A binder for this site on a bacterial DNA-binding protein has to suit a mostly helical surface on which water-avoiding side chains lie beside asparagines, an aspartate and exposed backbone. The chemical problem is to cover the nonpolar parts without leaving buried polar groups short of hydrogen-bond partners.

The target sequence is: MTKADVVNIIANATGLTKVETEAVVNGFISTIRDALKEGNGIEIRGFGTFKVREKRPRVARNPRTGEKVNIPNKFVPIFKPSKELKNLVDNQHKRL

The starting binder, an antibody Fv, is: VH: QVQLQESGPGLVKPSQTLSLTCSFSGFSDPYSLYADGWIRQPSGKGLEWLAYINFLDRKRYNPSLKSRLTISKDTSKNQVSLKITSVTAADTAVYFCARSELFVIKYWGQGTLVTVSS VL: DIQMTQSTSSLSASVGDRVTITCRASQRVGIQLAWYQQKPGKAVKLLIYYVSYLYSGVPSRFSGSGSGTDYTLTISSLQQEDFATYFCQQSYTGLYTFGQGTKLEIK

Predicted complex (target, then binder):
């Protein structure tokens, strides 16, 4: 399923044009992206939280050579699913 | 527990209005783009979609039947109703209520037979 | 109006056979194609949605494929309980249209 498929489904459900619907879908994506870029998060109750996690600098060893390697800090976007979403997925896949 | 229950008259005379009601329970997804509606099946024949009303109260009808169909919703009773005016023997069918999510009909009622006869 | 055509109205096969049921749309319906099963005296049951997504609780011997206007439902090894009528359905236009149905009879 692609973004174009999602736009068609939502446009038909709402009565908006595909152009209007794509603008709304793009706006949702852009709002999340801009919040993460600024170091902020977005919580969607019952679904999950988009946020930024810092992976702090650390020292590790090269598994081939054993030499110390300095791994610099990194900021990564993450999605943390809600308990409701986790349970929904797990329960549906376990249904006999 | 998700449940759909049709209620209908069983027998309707020609030229009268057929009224059907469906009760919905056990649904609790606030993000659902759901639609509730009706499909019918004449004896020994295929399925014919009639109408739906969705989460925004937007109504859609089968174009070939649109002039005779009215779908409505009573949110306080969790009920969706269908009326079909000026019925004939061609409207004799099993009538199913159904719920779709994202245009996928996941939940079907058991069906109720409506016979149009003098 | 989109027409959905299942050219075979009835099909006979034996347990263990691979069975293919076809559906053709009068215009493109993209991914918004589903398959339903109806057994005599039972409620209609969703099998496959969005062409190839198997609905939860449906046996893995069922699969779907196709694109554009031509779609298929396949049962890889037919079981006795697969005796039923199968309907395709489009939702691409925001309206629903069903195929006429294909009755699968087991020899």
């Amino acid at each position: 399923m692609t973004k174009a498929d999602v736009v068609n489904i939502i446009a038909n459900a709402t009565g908006l044009t595909k152009v209007e619907t794509e603008a709304v879908v793009n706006g949702f994506i852009s709002t999340i992206r801009d919040a993460l870029k600024e170091g902020n998060g977005i919580e969607i109750r019952g679904f999950g939280t988009f946020k930024v996690r810092e992976k702090r600098p650390r020292v590790a060893r090269n598994p081939r050579t054993g030499e110390k390697v300095n791994i610099p800090n990194k900021f990564v976007p993450i999605f943390k699913p809600s308990k409701e979403l986790k349970n929904l997925v797990d329960n549906q896949h376990k249904r006999l | 527990q998700v449940q759909l229950q049709e209620s209908g008259p069983g027998l309707v005379k020609p030229s009268q209005t057929l009224s059907l009601t469906c009760s919905f329970s056990g649904f609790s997804d606030p993000y659902s783009l759901y639609a509730d509606g009706w499909i019918r099946q004449p004896s020994g024949k295929g399925l014919e979609w009639l109408a739906y009303i969705n989460f925004l109260d937007r109504k859609r009808y089968n174009p070939s039947l649109k002039s005779r169909l009215t779908i409505s919703k009573d949110t306080s009773k969790n009920q969706v109703s269908l009326k079909i005016t000026s019925v004939t023997a061609a409207d004799t069918a099993v009538y199913f209520c159904a719920r779709s999510e994202l245009f996928v009909i996941k939940y079907w009622g058991q069906g109720t037979l409506v016979t149009v006869s003098s | 109006d989109i027409q959905m055509t299942q050219s075979t109205s009835s099909l006979s096969a034996s347990v263990g056979d691979r069975v293919t049921i076809t559906c053709r749309a009068s215009q493109r319906v993209g991914i918004q194609l589903a398959w339903y099963q109806q057994k005599p005296g039972k409620a209609v049951k969703l099998l496959i949605y969005y062409v190839s997504y198997l609905y939860s609780g449906v046996p893995s011997r069922f699969s779907g494929s196709g694109s554009g206007t031509d779609y298929t439902l396949t049962i890889s090894s037919l079981q006795q309980e697969d005796f039923a009528t199968y309907f395709c359905q489009q939702s691409y236009t925001g309206l629903y249209t069903f195929g006429q149905g294909t009755k699968l009879e087991i020899k």

Residues are numbered sequentially along each chain, not by an antibody scheme. All structures and binding effects here are computed, and none is measured. Each design is made from and compared with the reference, meaning the best design so far.

VH Tyr31, in CDR-H1, rests against target Ile44 and hydrogen-bonds to the Arg45 backbone. Is changing tyrosine 31 to phenylalanine an improvement or a regression? Neither; predicted binding is on par, and the reference stays. The ring touches target Ile44, Gly46 and Phe47, which may offset the loss of its hydrogen bond and of another between VL Tyr53 and target Met1.

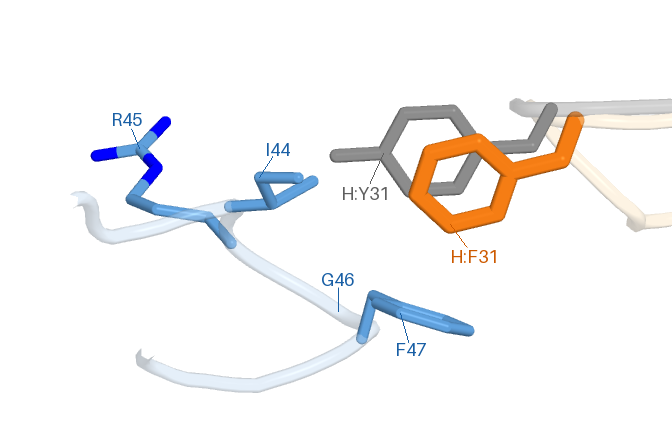
VH tyrosine 31 to phenylalanine, with the old side chain in gray, the new one in orange and target Ile44, Arg45, Gly46 and Phe47 in blue. Each close-up shows one of several predicted models, with close polar atoms joined by dashes; the text counts only contacts that most of the models share.

VH Arg58, in CDR-H2, hydrogen-bonds to the backbone of target Asn12 and lies against Thr14 and Gly15. Arginine 58 to glycine: good idea or bad idea? Good idea; predicted affinity rises, and this design becomes the reference. Glycine makes no lasting contact, but its neighbours rearrange. VH Asn54 moves its hydrogen bond from the backbone of target Ala13 to that of Thr14, VH Phe55 replaces VH Leu56 against Thr14, VL Gln32 gains a hydrogen bond to target Asn12, and VH Phe103 leaves target Ile9. Removing the long side chain may let the loops settle better.

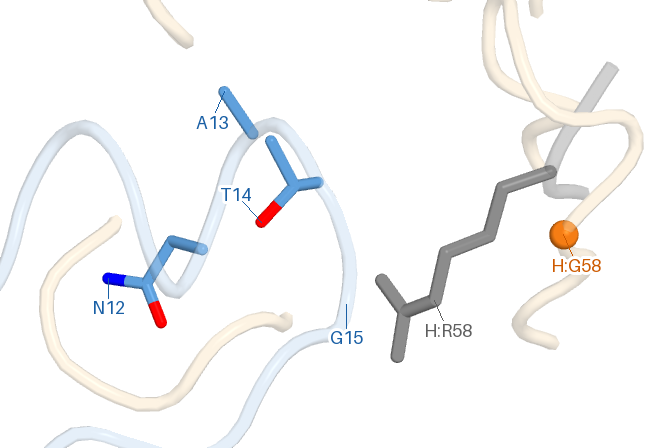
VH arginine 58 to glycine, beside target Asn12, Ala13, Thr14 and Gly15.

VL Tyr53, in CDR-L2, leans on target Met1. Does changing tyrosine 53 to tryptophan make a weaker or stronger partner? Apparently neither, as modelled, so the reference stands. Tryptophan also meets Met1, and VH Leu33 gains contact with target Ala13, but the larger ring seems to do the same job.

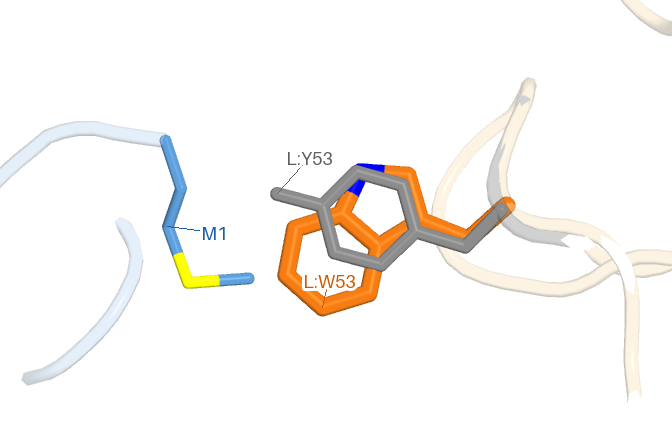
VL tyrosine 53 to tryptophan, beside target Met1.

VL Ile31, in CDR-L1, contacts target Met1 and Asp5, sharing Met1 with VL Tyr53. Is isoleucine 31 to valine, together with tyrosine 53 to tryptophan, a step forward or back? Neither; computed binding is about level, and the pair is not kept. Valine retains only Asp5, while tryptophan still covers Met1, perhaps sufficiently.

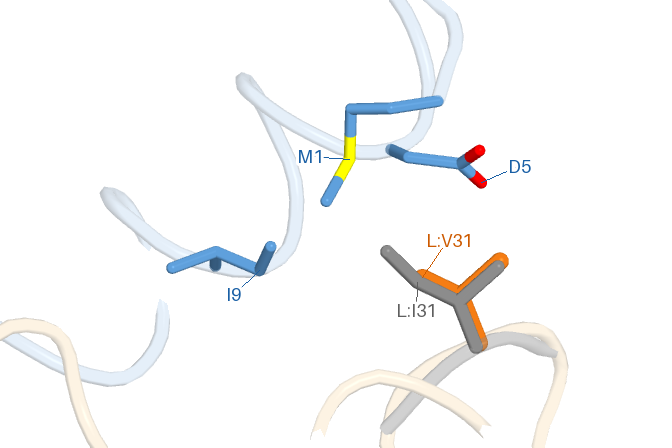
VL isoleucine 31 to valine, with target Met1, Asp5 and Ile9.

VH Leu33, in CDR-H1, only grazes target Ile10, Ala13 and Thr14. Is leucine 33 to aspartate a good or bad idea? A bad one; predicted binding drops sharply, and leucine stays. No reliable bound arrangement emerges, so the new contacts are unknown. A charge beside this largely nonpolar patch would probably be costly to strip of water.

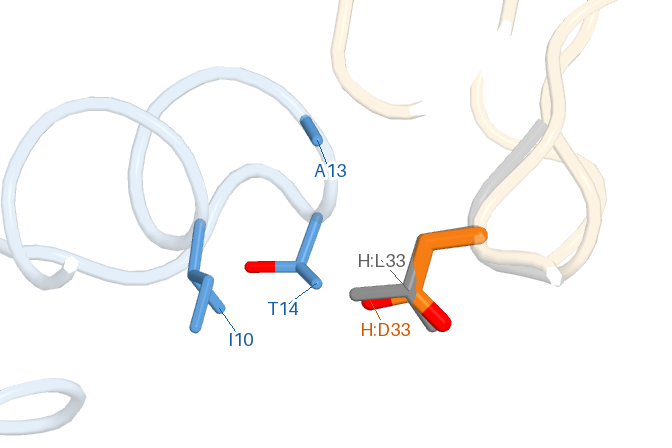
VH leucine 33 to aspartate, near target Ile10, Ala13 and Thr14.

VL Tyr92, in CDR-L3, lies against target Asn8, and its backbone hydrogen-bonds to target Asn12. Does tyrosine 92 to leucine give a weaker or stronger partner? Far weaker, by prediction, and the reference is unchanged. The binder cannot be placed with confidence. The flat ring may cover Asn8 and support the loop in a way that branched leucine cannot.

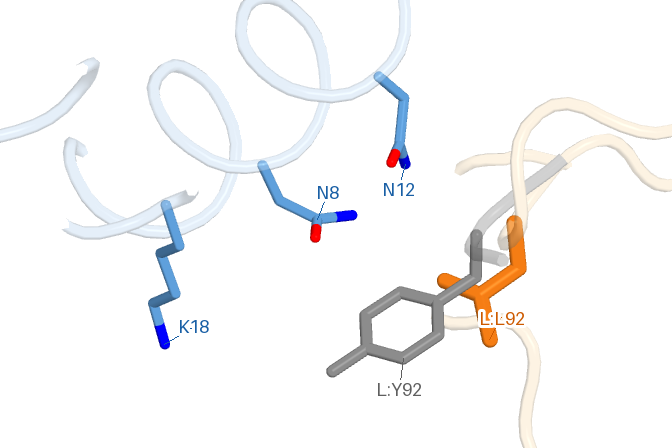
VL tyrosine 92 to leucine, with target Asn8, Asn12 and Lys18.

VH Asn54, in CDR-H2, hydrogen-bonds to the backbone of target Thr14. Is asparagine 54 to phenylalanine an improvement or a regression? A regression in predicted binding, so asparagine remains. The ring touches target Ala13, Thr14 and Gly15, and VH Leu33 also meets Thr14. This added packing apparently fails to repay the loss of a polar partner for the backbone at the helix end.

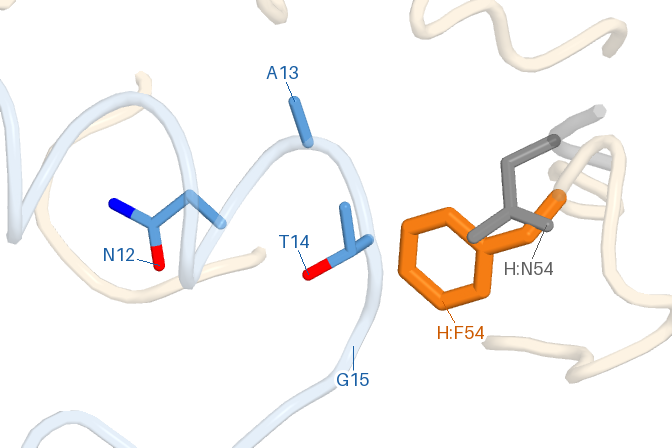
VH asparagine 54 to phenylalanine, beside target Asn12, Ala13, Thr14 and Gly15.

VL Tyr50, in CDR-L2, sits against target Met1 and Ile9. Tyrosine 50 to threonine: good or bad for binding? Bad; expected affinity falls, and the substitution is dropped. The bound geometry is uncertain, but threonine is probably too short to span the two hydrophobic side chains.

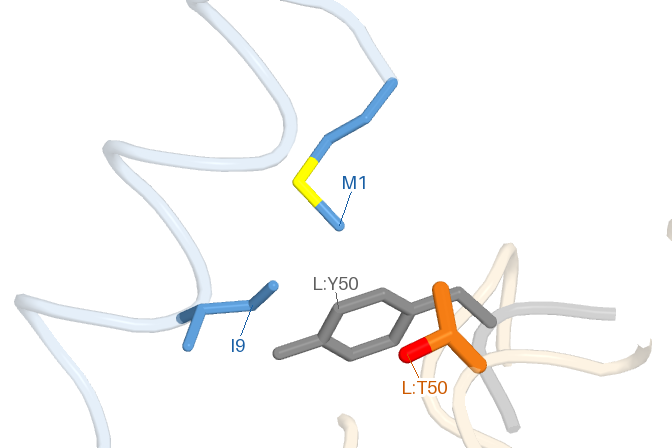
VL tyrosine 50 to threonine, with target Met1 and Ile9.

VH Phe103, in CDR-H3, contacts target Asn12 and Ala13. Does phenylalanine 103 to methionine make the binder weaker or stronger? Stronger, it appears from the prediction, and this is the new reference. Methionine touches the same residues, and its flexibility may fit the helix better than a rigid ring. VH Asn54 shifts its hydrogen bond from target Thr14 back to Ala13, the VL Tyr92 backbone gains one to target Asn8, and the VL Gly94 backbone loses one to target Asn12.

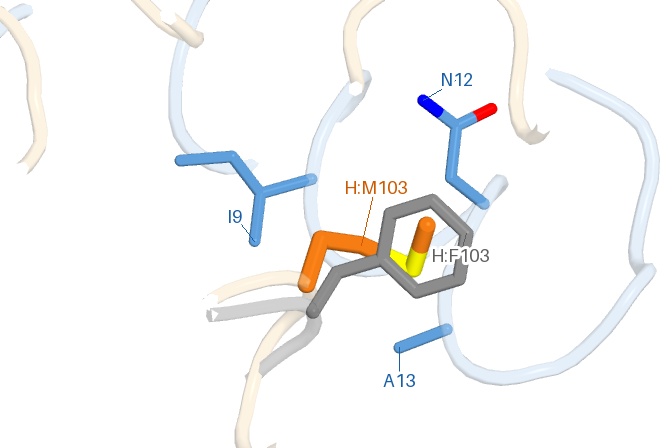
VH phenylalanine 103 to methionine, beside target Ile9, Asn12 and Ala13.

In this reference, VL Tyr53 still rests on target Met1. Is tyrosine 53 to tryptophan an advance or a setback here? Neither; modelled binding is on par, and tyrosine stays. Tryptophan keeps the Met1 contact and finds no other, which probably explains the tie.

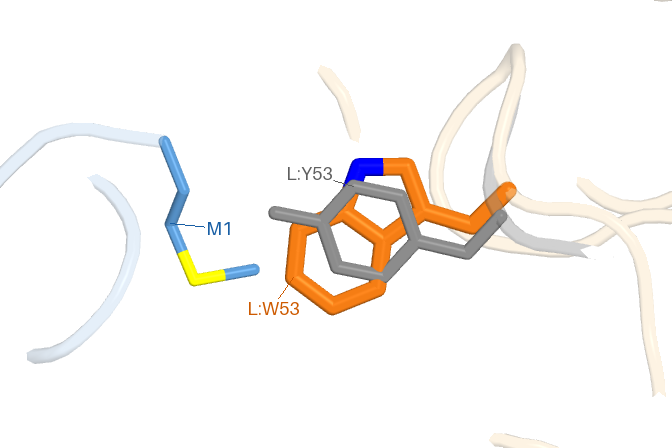
VL tyrosine 53 to tryptophan, next to target Met1.

VL Ile31 still reaches both target Met1 and Asp5. Is isoleucine 31 to valine, on its own, a good or bad idea? Neither, really; predicted binding holds steady, as does the reference. One carbon shorter, valine keeps Asp5 and releases Met1, suggesting that this particular contact is worth little.

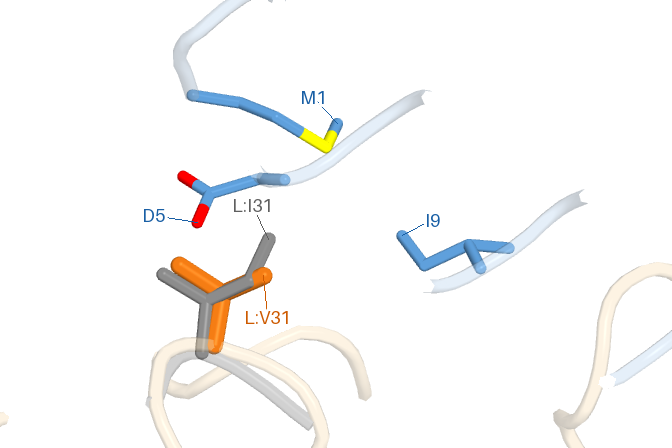
VL isoleucine 31 to valine, near target Met1, Asp5 and Ile9.

VH Asp36, in CDR-H1, has no persistent contact with the target, while VL Ile31 touches target Met1 and Asp5. Do aspartate 36 to glutamate and isoleucine 31 to valine together give a weaker or stronger partner? Stronger, as computed, and both pass into the new reference. Valine touches only Asp5, VL Tyr53 eases away from Met1, and glutamate makes no steady contact. Since valine alone is neutral, the gain seems to need glutamate, by itself or in combination. The contacts do not explain why.

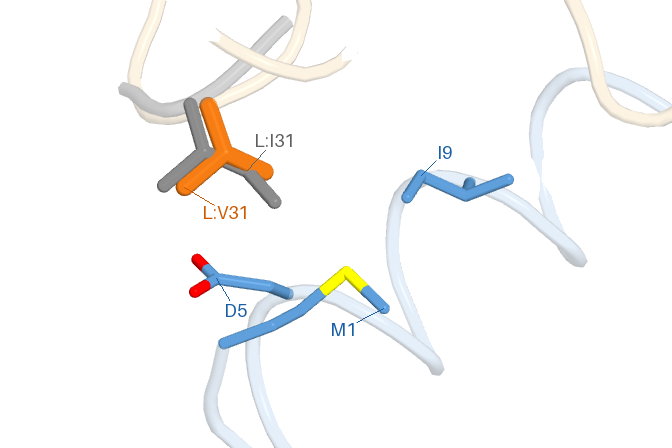
VL isoleucine 31 to valine, shown with target Met1, Asp5 and Ile9.

VH Leu33 brushes target Ile10, Ala13 and Thr14, and VH Phe55, in CDR-H2, rests on Thr14. Is leucine 33 to tyrosine with phenylalanine 55 to tryptophan an improvement or a regression? A predicted regression, so neither is kept. Tyrosine finds no stable contact, tryptophan covers Ala13 and Thr14, and VL Tyr53 returns to target Met1. Two enlarged side chains may crowd the helix end, but neither can be blamed individually.

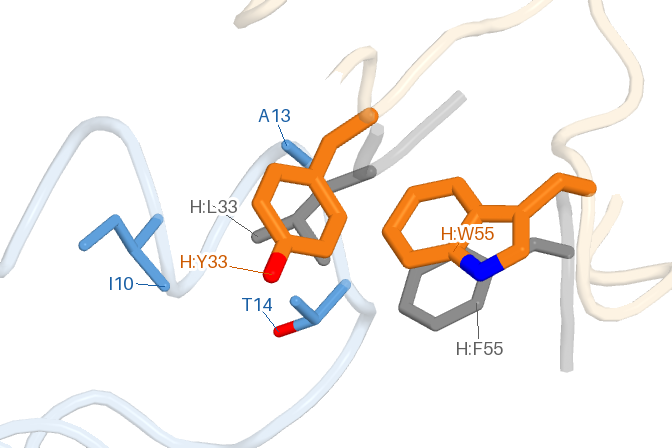
VH leucine 33 to tyrosine and phenylalanine 55 to tryptophan, with target Ile10, Ala13 and Thr14.

VL Tyr53 now only skims target Met1. Tyrosine 53 to tryptophan: good idea or bad in this setting? Neither, really; expected binding holds, and the reference stays. Both the tryptophan and VL Val31 now meet Met1, again suggesting that extra coverage of the target's first residue adds little.

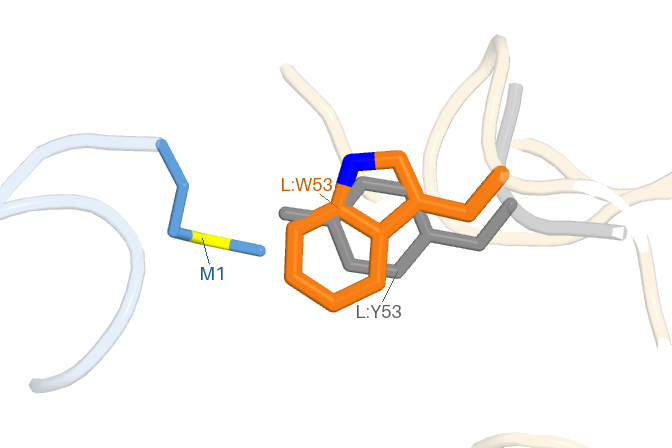
VL tyrosine 53 to tryptophan, shown with target Met1.

VH Tyr31 hydrogen-bonds to the backbone of target Arg45, and VL Gly94, in CDR-L3, lightly touches target Asn12. Do tyrosine 31 to aspartate and glycine 94 to arginine make a weaker or stronger partner? Weaker, the prediction suggests, and both are set aside. Aspartate loses hold of the target. Arginine lies along target Asn12 and Gly15, hydrogen-bonding to Asn12 and the Gly15 and Leu16 backbone, while VL Tyr92 loses its backbone bond to target Asn8. The cost could come from the missing tyrosine, a disturbed CDR-L3, or both.

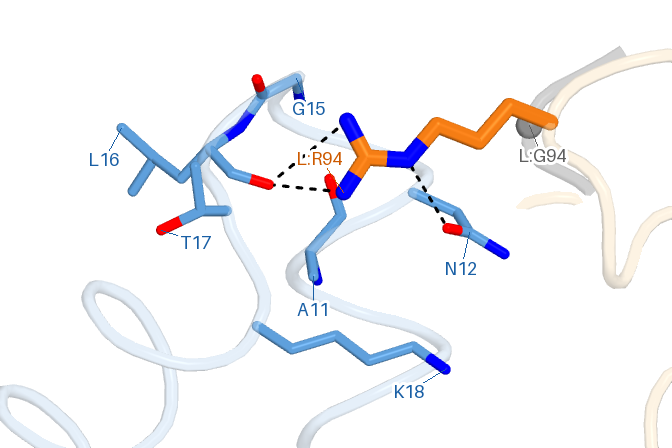
VL glycine 94 to arginine, with target residues including Asn12, Gly15 and Leu16.

VL Gly30, in CDR-L1, makes no lasting contact, and VL Thr93, in CDR-L3, just reaches target Asn12. Is glycine 30 to serine with threonine 93 to aspartate a gain or a loss? Neither; computed binding is on par, and the reference holds. Aspartate remains marginal at Asn12. Serine adds a hydrogen bond to target Asp5, which may merely replace bonds to water.

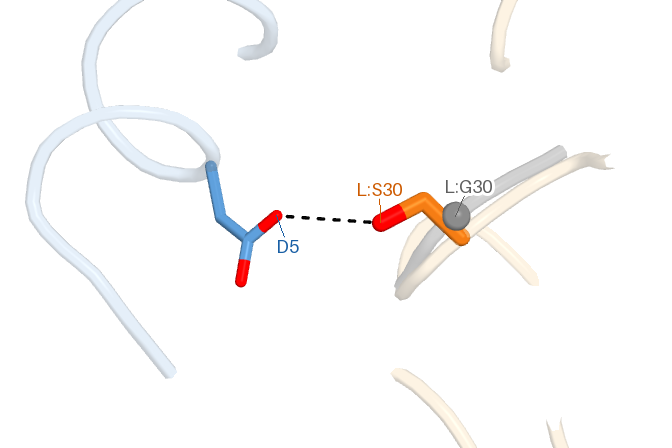
VL glycine 30 to serine, beside target Asp5.

VH Leu56, in CDR-H2, makes glancing contact with target Thr14. Is leucine 56 to tryptophan a good or bad idea? Neither; predicted affinity is about the same, so leucine stays. Tryptophan hydrogen-bonds to the Thr14 backbone and lies over target Thr14 and Leu16. The cost of fixing a bulky side chain in place may cancel those gains.

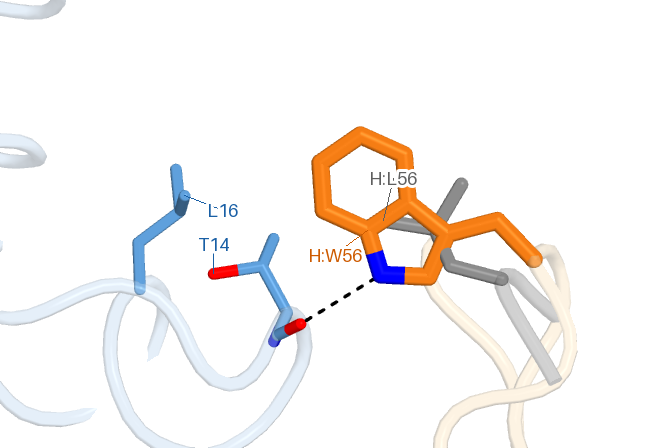
VH leucine 56 to tryptophan, with target Thr14 and Leu16.

VL Tyr53 remains at the fringe of target Met1. Does tyrosine 53 to phenylalanine weaken or strengthen the binder? Apparently neither, as modelled, and it is not adopted. Phenylalanine settles against Met1, so the hydroxyl seems dispensable and all three aromatic side chains serve about equally.

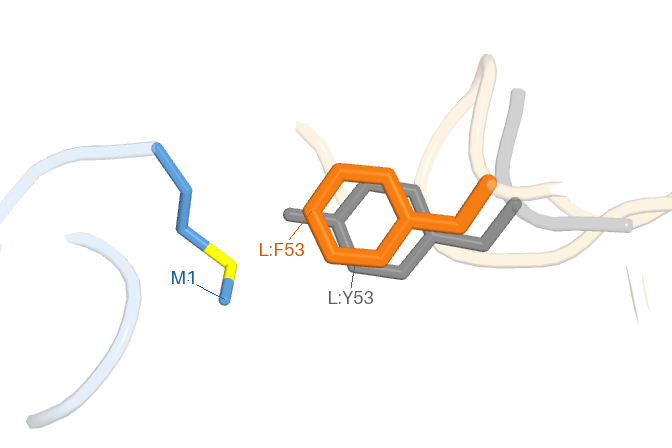
VL tyrosine 53 to phenylalanine, beside target Met1.

The best design overall carries VH aspartate 36 to glutamate, arginine 58 to glycine and phenylalanine 103 to methionine, along with VL isoleucine 31 to valine. It is predicted to bind far better than the start, with a confidently modelled interface.

Its sequence is: VH: QVQLQESGPGLVKPSQTLSLTCSFSGFSDPYSLYAEGWIRQPSGKGLEWLAYINFLDGKRYNPSLKSRLTISKDTSKNQVSLKITSVTAADTAVYFCARSELMVIKYWGQGTLVTVSS VL: DIQMTQSTSSLSASVGDRVTITCRASQRVGVQLAWYQQKPGKAVKLLIYYVSYLYSGVPSRFSGSGSGTDYTLTISSLQQEDFATYFCQQSYTGLYTFGQGTKLEIK

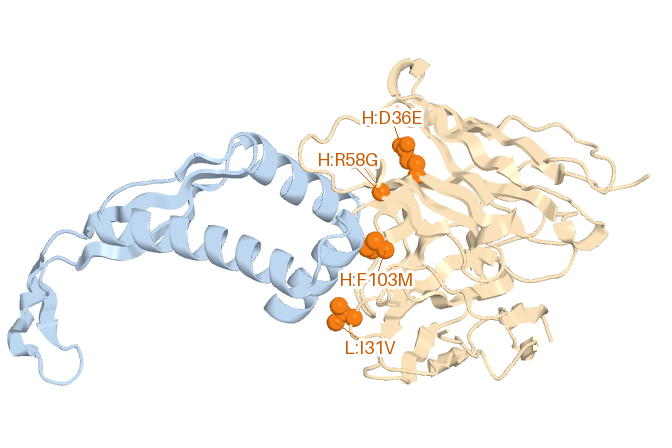
The whole final complex, with the target in pale blue, the binder in pale orange and the side chains that differ from the start as orange spheres.

The predictions favor a binder that covers the target's first helix with well-fitted nonpolar groups and meets its polar atoms with compact amides. Aromatic rings suit VL Tyr50, over target Met1 and Ile9, and VL Tyr92, against target Asn8. VH Leu102 covers target Ile9, flexible VH Met103 fits target Asn12 and Ala13, and VH Phe55 rests on target Thr14. Hydrogen bonds run from VL Gln32 to target Asn8 and Asn12, and from VH Asn54 to the target Ala13 backbone. Farther out, VH Tyr31 bonds to the target Arg45 backbone and VL Ser56 to target Gln92. The roles of VH Leu102, VL Gln32 and VL Ser56 rest on modelled contacts alone.

The predictions also prefer glycine to arginine at VH 58 and, at least alongside VL Val31, glutamate at VH 36. They tolerate different aromatic rings at VL 53 and VH 31, and tryptophan at VH 56. They disfavor aspartate at VH 33, phenylalanine at VH 54, enlarging VH 33 and 55 together, pairing aspartate at VH 31 with arginine at VL 94, and trading the tyrosine at VL 50 or 92 for the smaller side chains tried. On this surface, added contacts alone are a poor guide to predicted affinity.